# Mutating a helical minibinder against phage protein GP46

The surface our binder covers on GP46, a phage protein from Bacteroidota, has a tyrosine-bearing helix at one end, a loop with another tyrosine at the other, and a mix of charged and hydrophobic side chains between them.

Here is the target: MRYLVIDAAMSGTGIRNKYEGGYINPEDLSLSLAIRQRLNAWLSKYENEHYNNFADDNIINELDQEGKEIALMIKSELMVVKIEYFSDARLTTEII

And here is the starting minibinder, 84 residues long: KKKKKKIKKIIKKVLGGAKGKKGKKKEKKLVRILLRLAMSDISRALSELDASIRSGNSSNIPYIRSLLEDAMAYLEEVYRILKQ

Folding the sequences together gives this model.
């Protein structure tokens, strides 16, 4: 069973191993194109907020909600995984 | 190295060529960005360390070290800016 963390770290892929460490290329998990495209778009939007110092709470809430939705999609597609979501904006963890 | 190239890219994107009063405002923004990046890396390193301790699995130690090295590089740049 894999244990994954979804986060928007600068220079990360969006997906990392919780216990083994390191970022995973979504293609190596055989994730669908739809998920990979949504993940990349989300990472780009989140990166913009890194450069804006997360100044807008509403944008942060929307980005973190989208991140959790993506995490749920990944969990549903991989089936036998445990996933956490880490908010880079709030430095908080949520179990998905 | 790779870490310094990343920091130079961030500096360039935030500061550009701005000078005077506009440059000082952007420098304050850069300090905040670098501090947040350092805090994020440290928080992530602590989470990885906790996971390693609980599992008895130390395969992520090189990753933890890399996170802390990134954080230190960000903080060194902050110190350099504030020391000026």
């Amino acid at each position: 069973m894999r244990y994954l963390v979804i986060d928007a770290a600068m220079s990360g892929t969006g997906i990392r191993n919780k216990y083994e460490g390191g970022y995973i290329n979504p293609e190596d998990l055989s994730l669908s194109l739809a998920i990979r495209q949504r993940l990349n778009a989300w990472l780009s939007k989140y990166e913009n907020e890194h450069y804006n110092n997360f100044a807008d709470d509403n944008i942060i809430n929307e980005l973190d909600q989208e991140g959790k939705e993506i995490a749920l999609m990944i969990k549903s597609e991989l089936m036998v995984v445990k996933i956490e979501y880490f908010s880079d904006a709030r430095l908080t963890t949520e179990i998905i | 190295k790779k870490k310094k190239k990343k920091i130079k890219k961030i500096i360039k994107k935030v500061l550009g060529g701005a000078k005077g009063k506009k440059g000082k405002k952007k420098e304050k923004k850069l300090v905040r960005i670098l501090l947040r990046l350092a805090m994020s890396d440290i928080s992530r390193a602590l989470s990885e360390l906790d996971a390693s301790i609980r599992s008895g699995n130390s395969s992520n130690i090189p990753y933890i070290r890399s996170l802390l090295e990134d954080a230190m590089a960000y903080l060194e740049e902050v110190y350099r800016i504030l020391k000026q």

Every structure and every effect on binding we discuss is computed, not measured. Each variant is made from the best design so far, which we call the parent. Mutations are always in the binder, whose second helix supplies most of the starting interface.

## Ser47Glu

We begin on helix 2 with Ser47Glu, which leaves predicted binding about the same. The serine only grazes target Lys18. Glutamate rests against target Phe86 and hydrogen-bonds to target Thr93, but it also approaches the negative charge of target Glu84. Repulsion may cancel the gains, and we keep the parent.

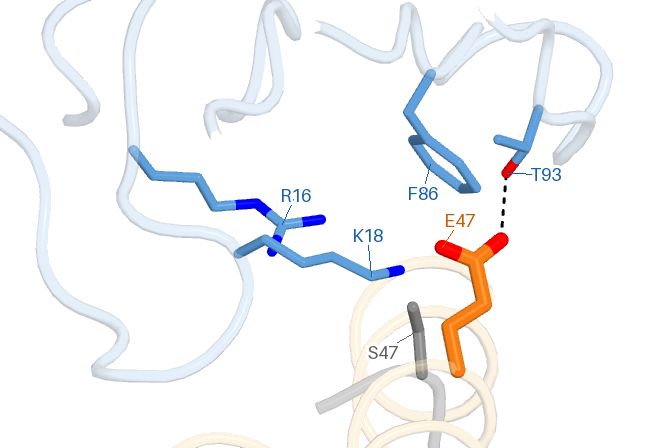
Ser47Glu, with the old side chain gray, the new one orange, and target Arg16, Lys18, Phe86 and Thr93 blue. Each close-up shows one of several predicted models, with close polar atoms joined by dashes; the discussion ignores those that don't recur across predictions.

## Ser55Ile

Ser55Ile, toward the end of helix 2, is predicted to bind better. Both side chains lie against target Tyr19, so the partner is unchanged. Isoleucine presumably offers the aromatic ring more nonpolar surface than a small, polar serine can. This variant becomes the parent.

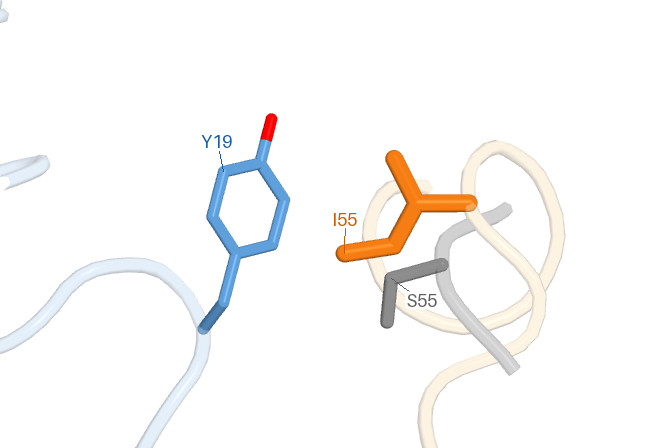
Ser55Ile beside target Tyr19.

## Ile33Gln

With Ile33Gln, earlier in helix 2, predicted affinity is far lower. The isoleucine sits against target Tyr51, and a polar amide may be a poor substitute beside that ring. The variant has no reliably modelled binding arrangement, however, so we cannot say what glutamine touches. Isoleucine stays.

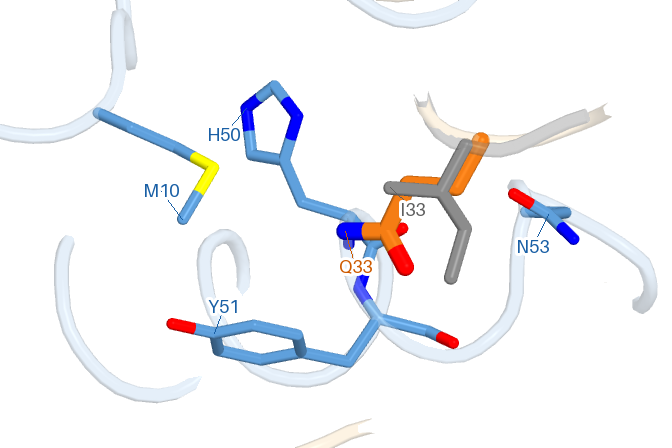
Ile33Gln with target Met10, His50, Tyr51 and Asn53.

## Asn60Phe

On helix 3, Asn60Phe comes out behind in the prediction. Asparagine leans on target Tyr19, and so does phenylalanine. Pairing aromatic rings may sound attractive, but it brings no new partner here, and the contacts do not explain the loss. We drop the mutation.

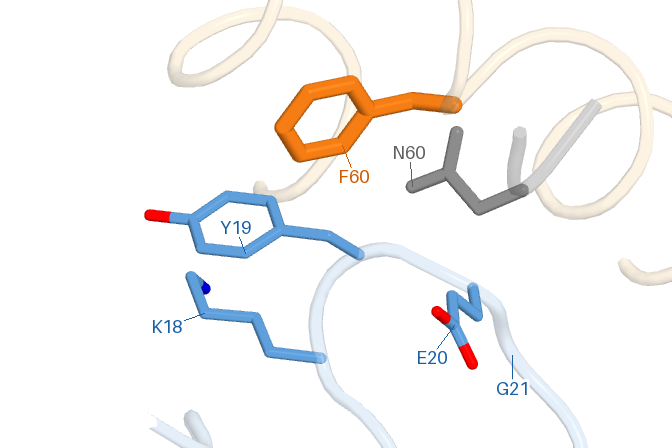
Asn60Phe with target Lys18, Tyr19, Glu20 and Gly21.

## Lys13Leu

Lys13Leu, on helix 1, is predicted to weaken binding. Leucine meets target Tyr51 as lysine does, but neighboring binder Val14 loses its contact with that tyrosine. Binder Lys29 gains a backbone hydrogen bond to target Asn53, apparently too little to compensate. The branched side chain may disturb the fit around the ring, and we keep lysine.

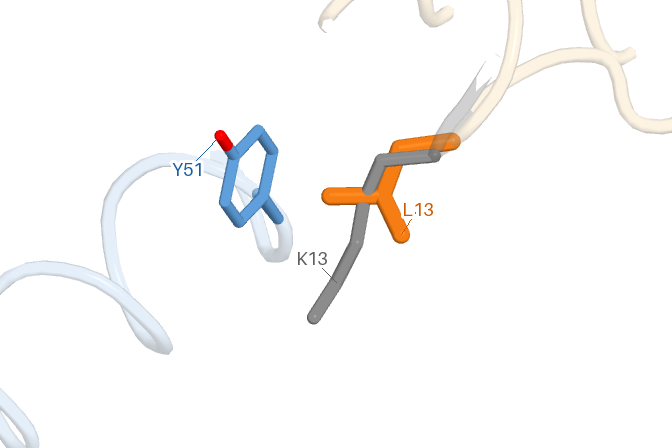
Lys13Leu next to target Tyr51.

## Asn60Asp

Back on helix 3, Asn60Asp scores below the parent. Aspartate retains the contact with target Tyr19, adds a backbone-to-backbone hydrogen bond with it, and touches target Glu20. Binder Ser59 also bonds to the backbone of target Tyr19.

Why might added contacts not help? A negative charge beside a glutamate could be costly. Since uncharged phenylalanine also falls behind, this site may prefer a side chain that is both compact and neutral. Asparagine remains.

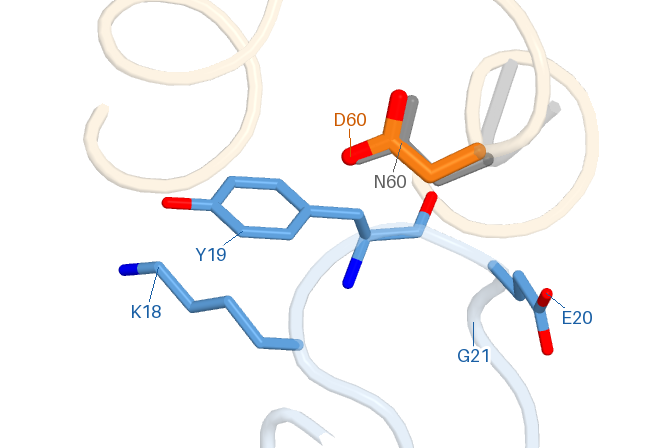
Asn60Asp alongside target Lys18, Tyr19, Glu20 and Gly21.

## Ser59Lys

Ser59Lys, in the loop before helix 3, is predicted to strengthen binding. Serine hardly reaches target Tyr19 and Glu20, whereas lysine lies along the glutamate, where its length and positive charge plausibly both help. Elsewhere, binder Leu37 picks up target His50, and binder Asn57 hydrogen-bonds to the backbone of target Tyr19. We carry lysine forward.

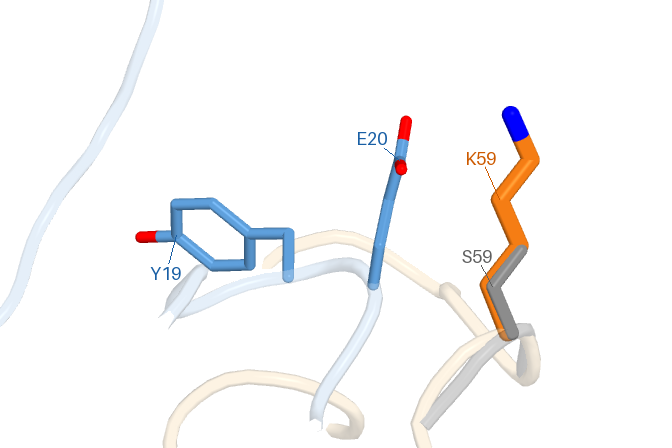
Ser59Lys with target Tyr19 and Glu20.

## Arg44Phe

Arg44Phe, in the middle of helix 2, is predicted to bind far worse. Arginine forms salt bridges with target Asp7 and Asp88, while lying against the similarly charged target Arg16. The prediction cannot place the variant with confidence. The likely cause is that phenylalanine offers those aspartates neither charge nor hydrogen bonds. We retain arginine.

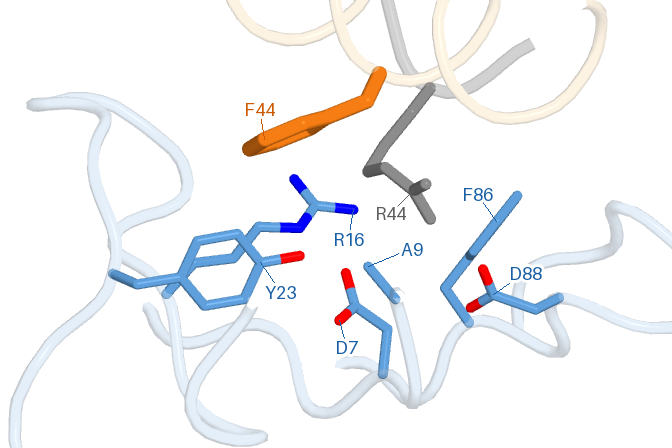
Arg44Phe with target Asp7, Ala9, Arg16, Tyr23, Phe86 and Asp88.

## Tyr63Phe

Tyr63Phe, on helix 3, comes out ahead in the prediction and becomes the parent. Either ring covers target Arg16, Gly21, Gly22 and Tyr23. Farther away, binder Ile10 loses touch with target Met10, and binder Lys29 loses its hydrogen bond to the backbone of target Tyr51. These contacts do not explain the gain, though they suggest the hydroxyl is dispensable.

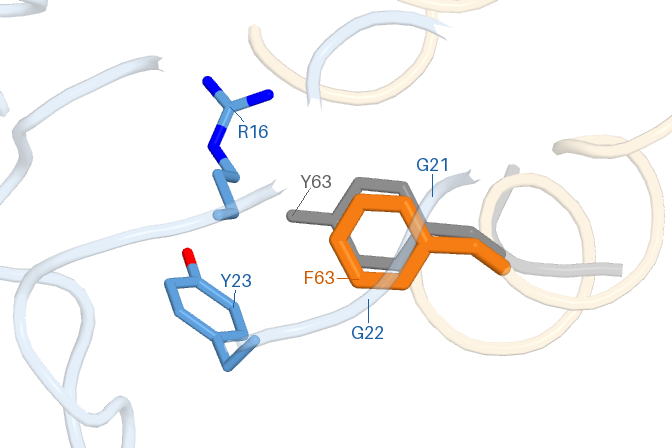
Tyr63Phe against target Arg16, Gly21, Gly22 and Tyr23.

## Lys59Arg

In the loop, Lys59Arg scores about level with the parent. Arginine keeps lysine's contact with target Glu20 and adds a salt bridge to it. Charge pairs at a protein surface compete with water, and either long, positive side chain may be enough here. We stay with lysine.

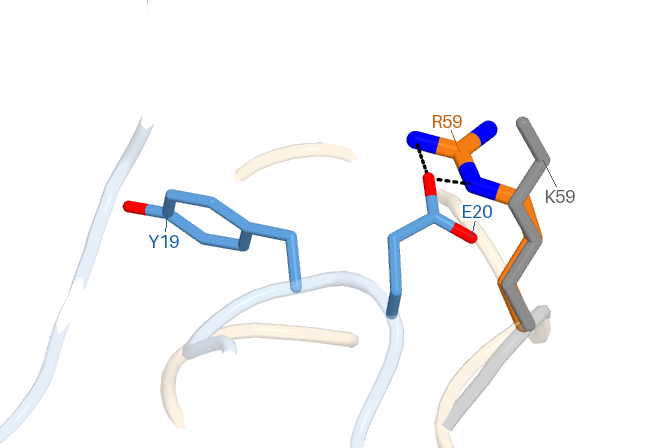
Lys59Arg near target Tyr19 and Glu20.

## Arg32His/Ser40Trp/Ala51Thr

Arg32His/Ser40Trp/Ala51Thr, all on helix 2, falls far behind in the prediction. Position 32 only brushes target Asn53 either way. Serine 40 hydrogen-bonds to target Asp88; tryptophan bonds to that residue's backbone and presses against target Phe54 and Leu91. At position 51, alanine's contact with target Tyr19 gives way to no consistent contact.

Binder Ile10, Asn60 and Asp70 gain contacts, while binder Arg36, Ser43 and Arg44 lose theirs with target Ala89, Leu91 and Ala9, respectively. Added bulk may shift the helix, but we cannot blame a single mutation. None is kept.

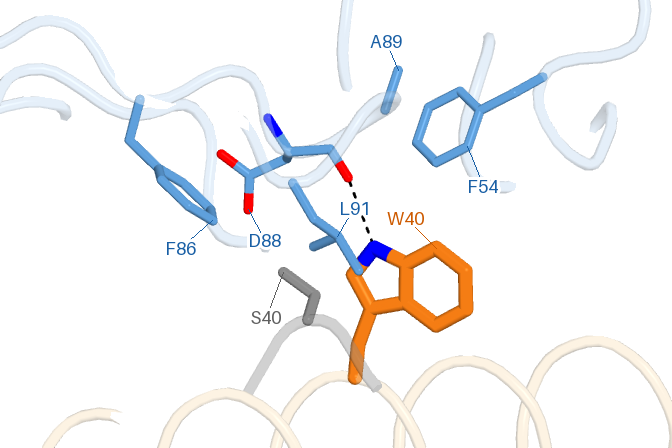
Ser40Trp among target Phe54, Phe86, Asp88, Ala89 and Leu91.

## Asn57Leu

Predicted affinity is essentially unchanged by the loop mutation Asn57Leu. Both residues merely skim target Tyr19, although binder Asn60 gains a hydrogen bond to the backbone of target Lys18. The leucine probably sits too far out to bury much surface, and the parent stands.

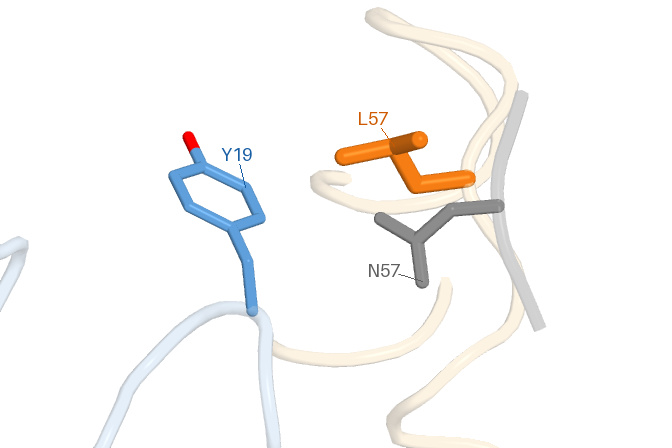
Asn57Leu with target Tyr19.

## Ile33Val

Ile33Val, on helix 2, is predicted to bind about as well as the parent. Valine still meets target Tyr51 and adds a backbone hydrogen bond to target Asn53, while binder Val14 and Glu48 stop resting on target Tyr51 and Lys18, respectively. Set beside the glutamine result, this suggests that hydrophobic character matters more than exact size. We keep isoleucine.

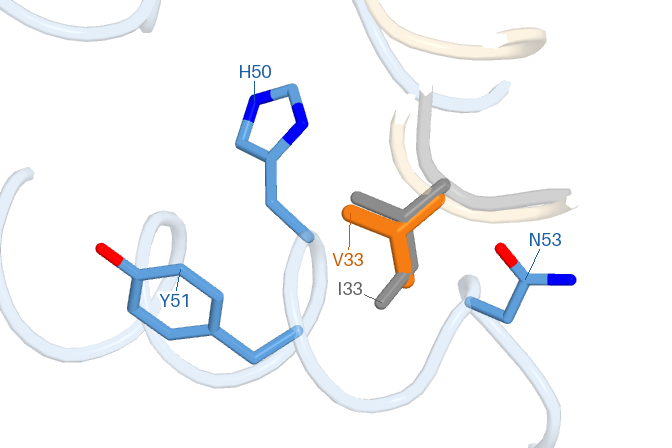
Ile33Val beside target His50, Tyr51 and Asn53.

## Lys6Leu/Ser40Ala/Arg54Glu

With Lys6Leu/Ser40Ala/Arg54Glu, predicted affinity is higher. On helix 1, leucine settles against target Met10, which lysine scarcely reaches. On helix 2, alanine gives up serine's hydrogen bond to target Asp88 and touches the target only lightly, while position 54 goes from grazing target Tyr19 to having no lasting contact.

Binder Ile10 regains target Met10, binder Ile33 meets target Asn53, and binder Asn60 bonds to the backbone of target Lys18; binder Ser43 loses target Leu91. Hydrophobic cover for the methionine is a plausible benefit, but no variant isolates it. All three mutations go forward.

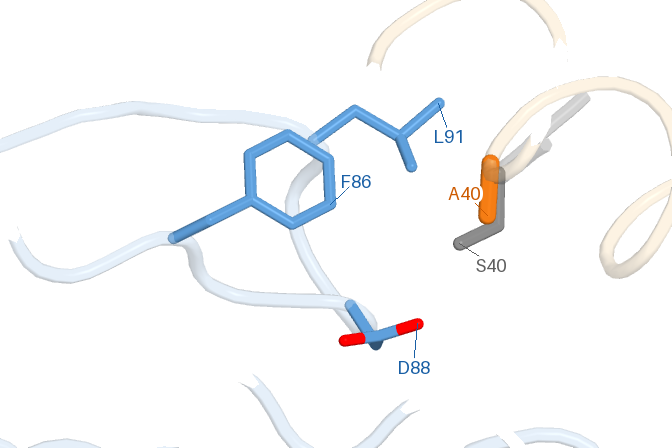
Ser40Ala with target Phe86, Asp88 and Leu91.

## Lys13Arg/Ser47Glu/Asn57Ser

Lys13Arg/Ser47Glu/Asn57Ser comes out roughly even in the prediction. On helix 1, arginine stays against target Tyr51 and adds a hydrogen bond to target Asn48. On helix 2, glutamate trades serine's hydrogen bond with target Lys18 for one with target Thr93, and again meets target Phe86. Loop position 57 loses its faint contact with target Tyr19, and binder Asn60 loses its bond to the target backbone. Gains and losses may balance, so the parent stays.

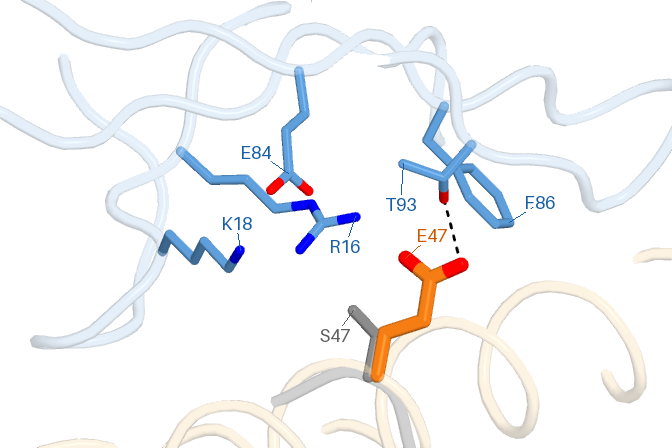
Ser47Glu amid target Arg16, Lys18, Glu84, Phe86 and Thr93.

## Met39His/Ser43Ala/Phe63Ile

Met39His/Ser43Ala/Phe63Ile scores far below the parent and is discarded. On helix 2, positions 39 and 43 keep their partners, target Leu91 and Phe86. On helix 3, isoleucine reaches only target Gly21, where phenylalanine also spans target Arg16, Gly22 and Tyr23. Binder Arg36 replaces Ile33 against target Asn53, and binder Asn60 loses its bond to target Lys18.

Losing the broad, flat ring is a tempting explanation, but the mutations come together, and a polar histidine against leucine could also hurt.

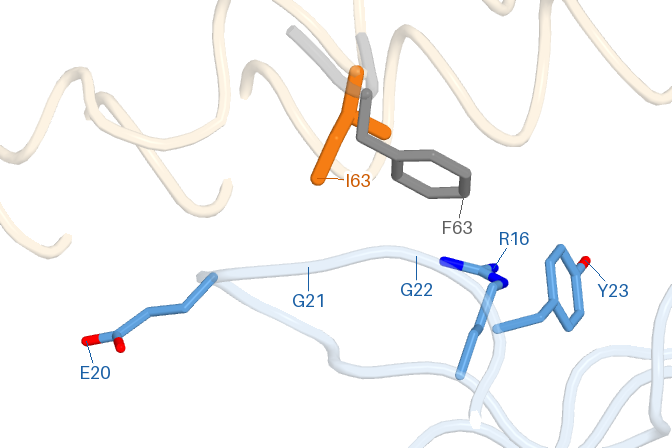
Phe63Ile with target Arg16, Glu20, Gly21, Gly22 and Tyr23.

## The resulting design and what GP46 asks of a binder

The best design overall carries Lys6Leu/Ser40Ala/Arg54Glu/Ser55Ile/Ser59Lys/Tyr63Phe. It is predicted to bind far better than the start, with a confidently modelled interface.

Its sequence is: KKKKKLIKKIIKKVLGGAKGKKGKKKEKKLVRILLRLAMADISRALSELDASIEIGNSKNIPFIRSLLEDAMAYLEEVYRILKQ

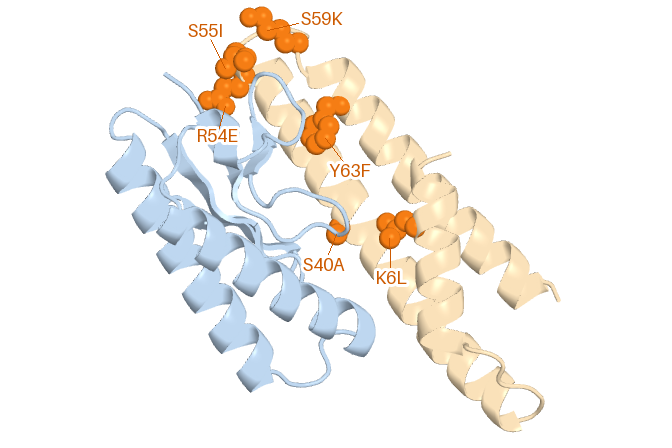
The whole final complex, with the target pale blue, the binder pale orange, and side chains that differ from the start as orange spheres.

So what do the predictions favor? In the center, they favor matched charges: binder Arg44 between target Asp7 and Asp88. Nearby, binder Glu48 pairs with target Arg16, though no variant tests it.

At one end, they favor a branched hydrophobic residue, isoleucine or valine, at binder position 33 against target Tyr51. A long, positive side chain at position 13 lies against the same tyrosine, while binder Leu6, Ile10 and Leu37 cover target Met10. At the other end, they favor hydrophobic Ile55 on target Tyr19, lysine or arginine at position 59 beside target Glu20, and a phenylalanine ring at position 63 across target Arg16 and Gly21 through Tyr23.

The predictions argue against phenylalanine at binder position 44, glutamine at 33, leucine at 13, and phenylalanine or aspartate in place of Asn60. Extra bulk at positions 40 and 51 and loss of the ring at 63 also look risky, although that evidence comes only from combined mutations. An added hydrogen bond or salt bridge does not by itself ensure higher predicted affinity, so check what the rest of the interface gives up for it.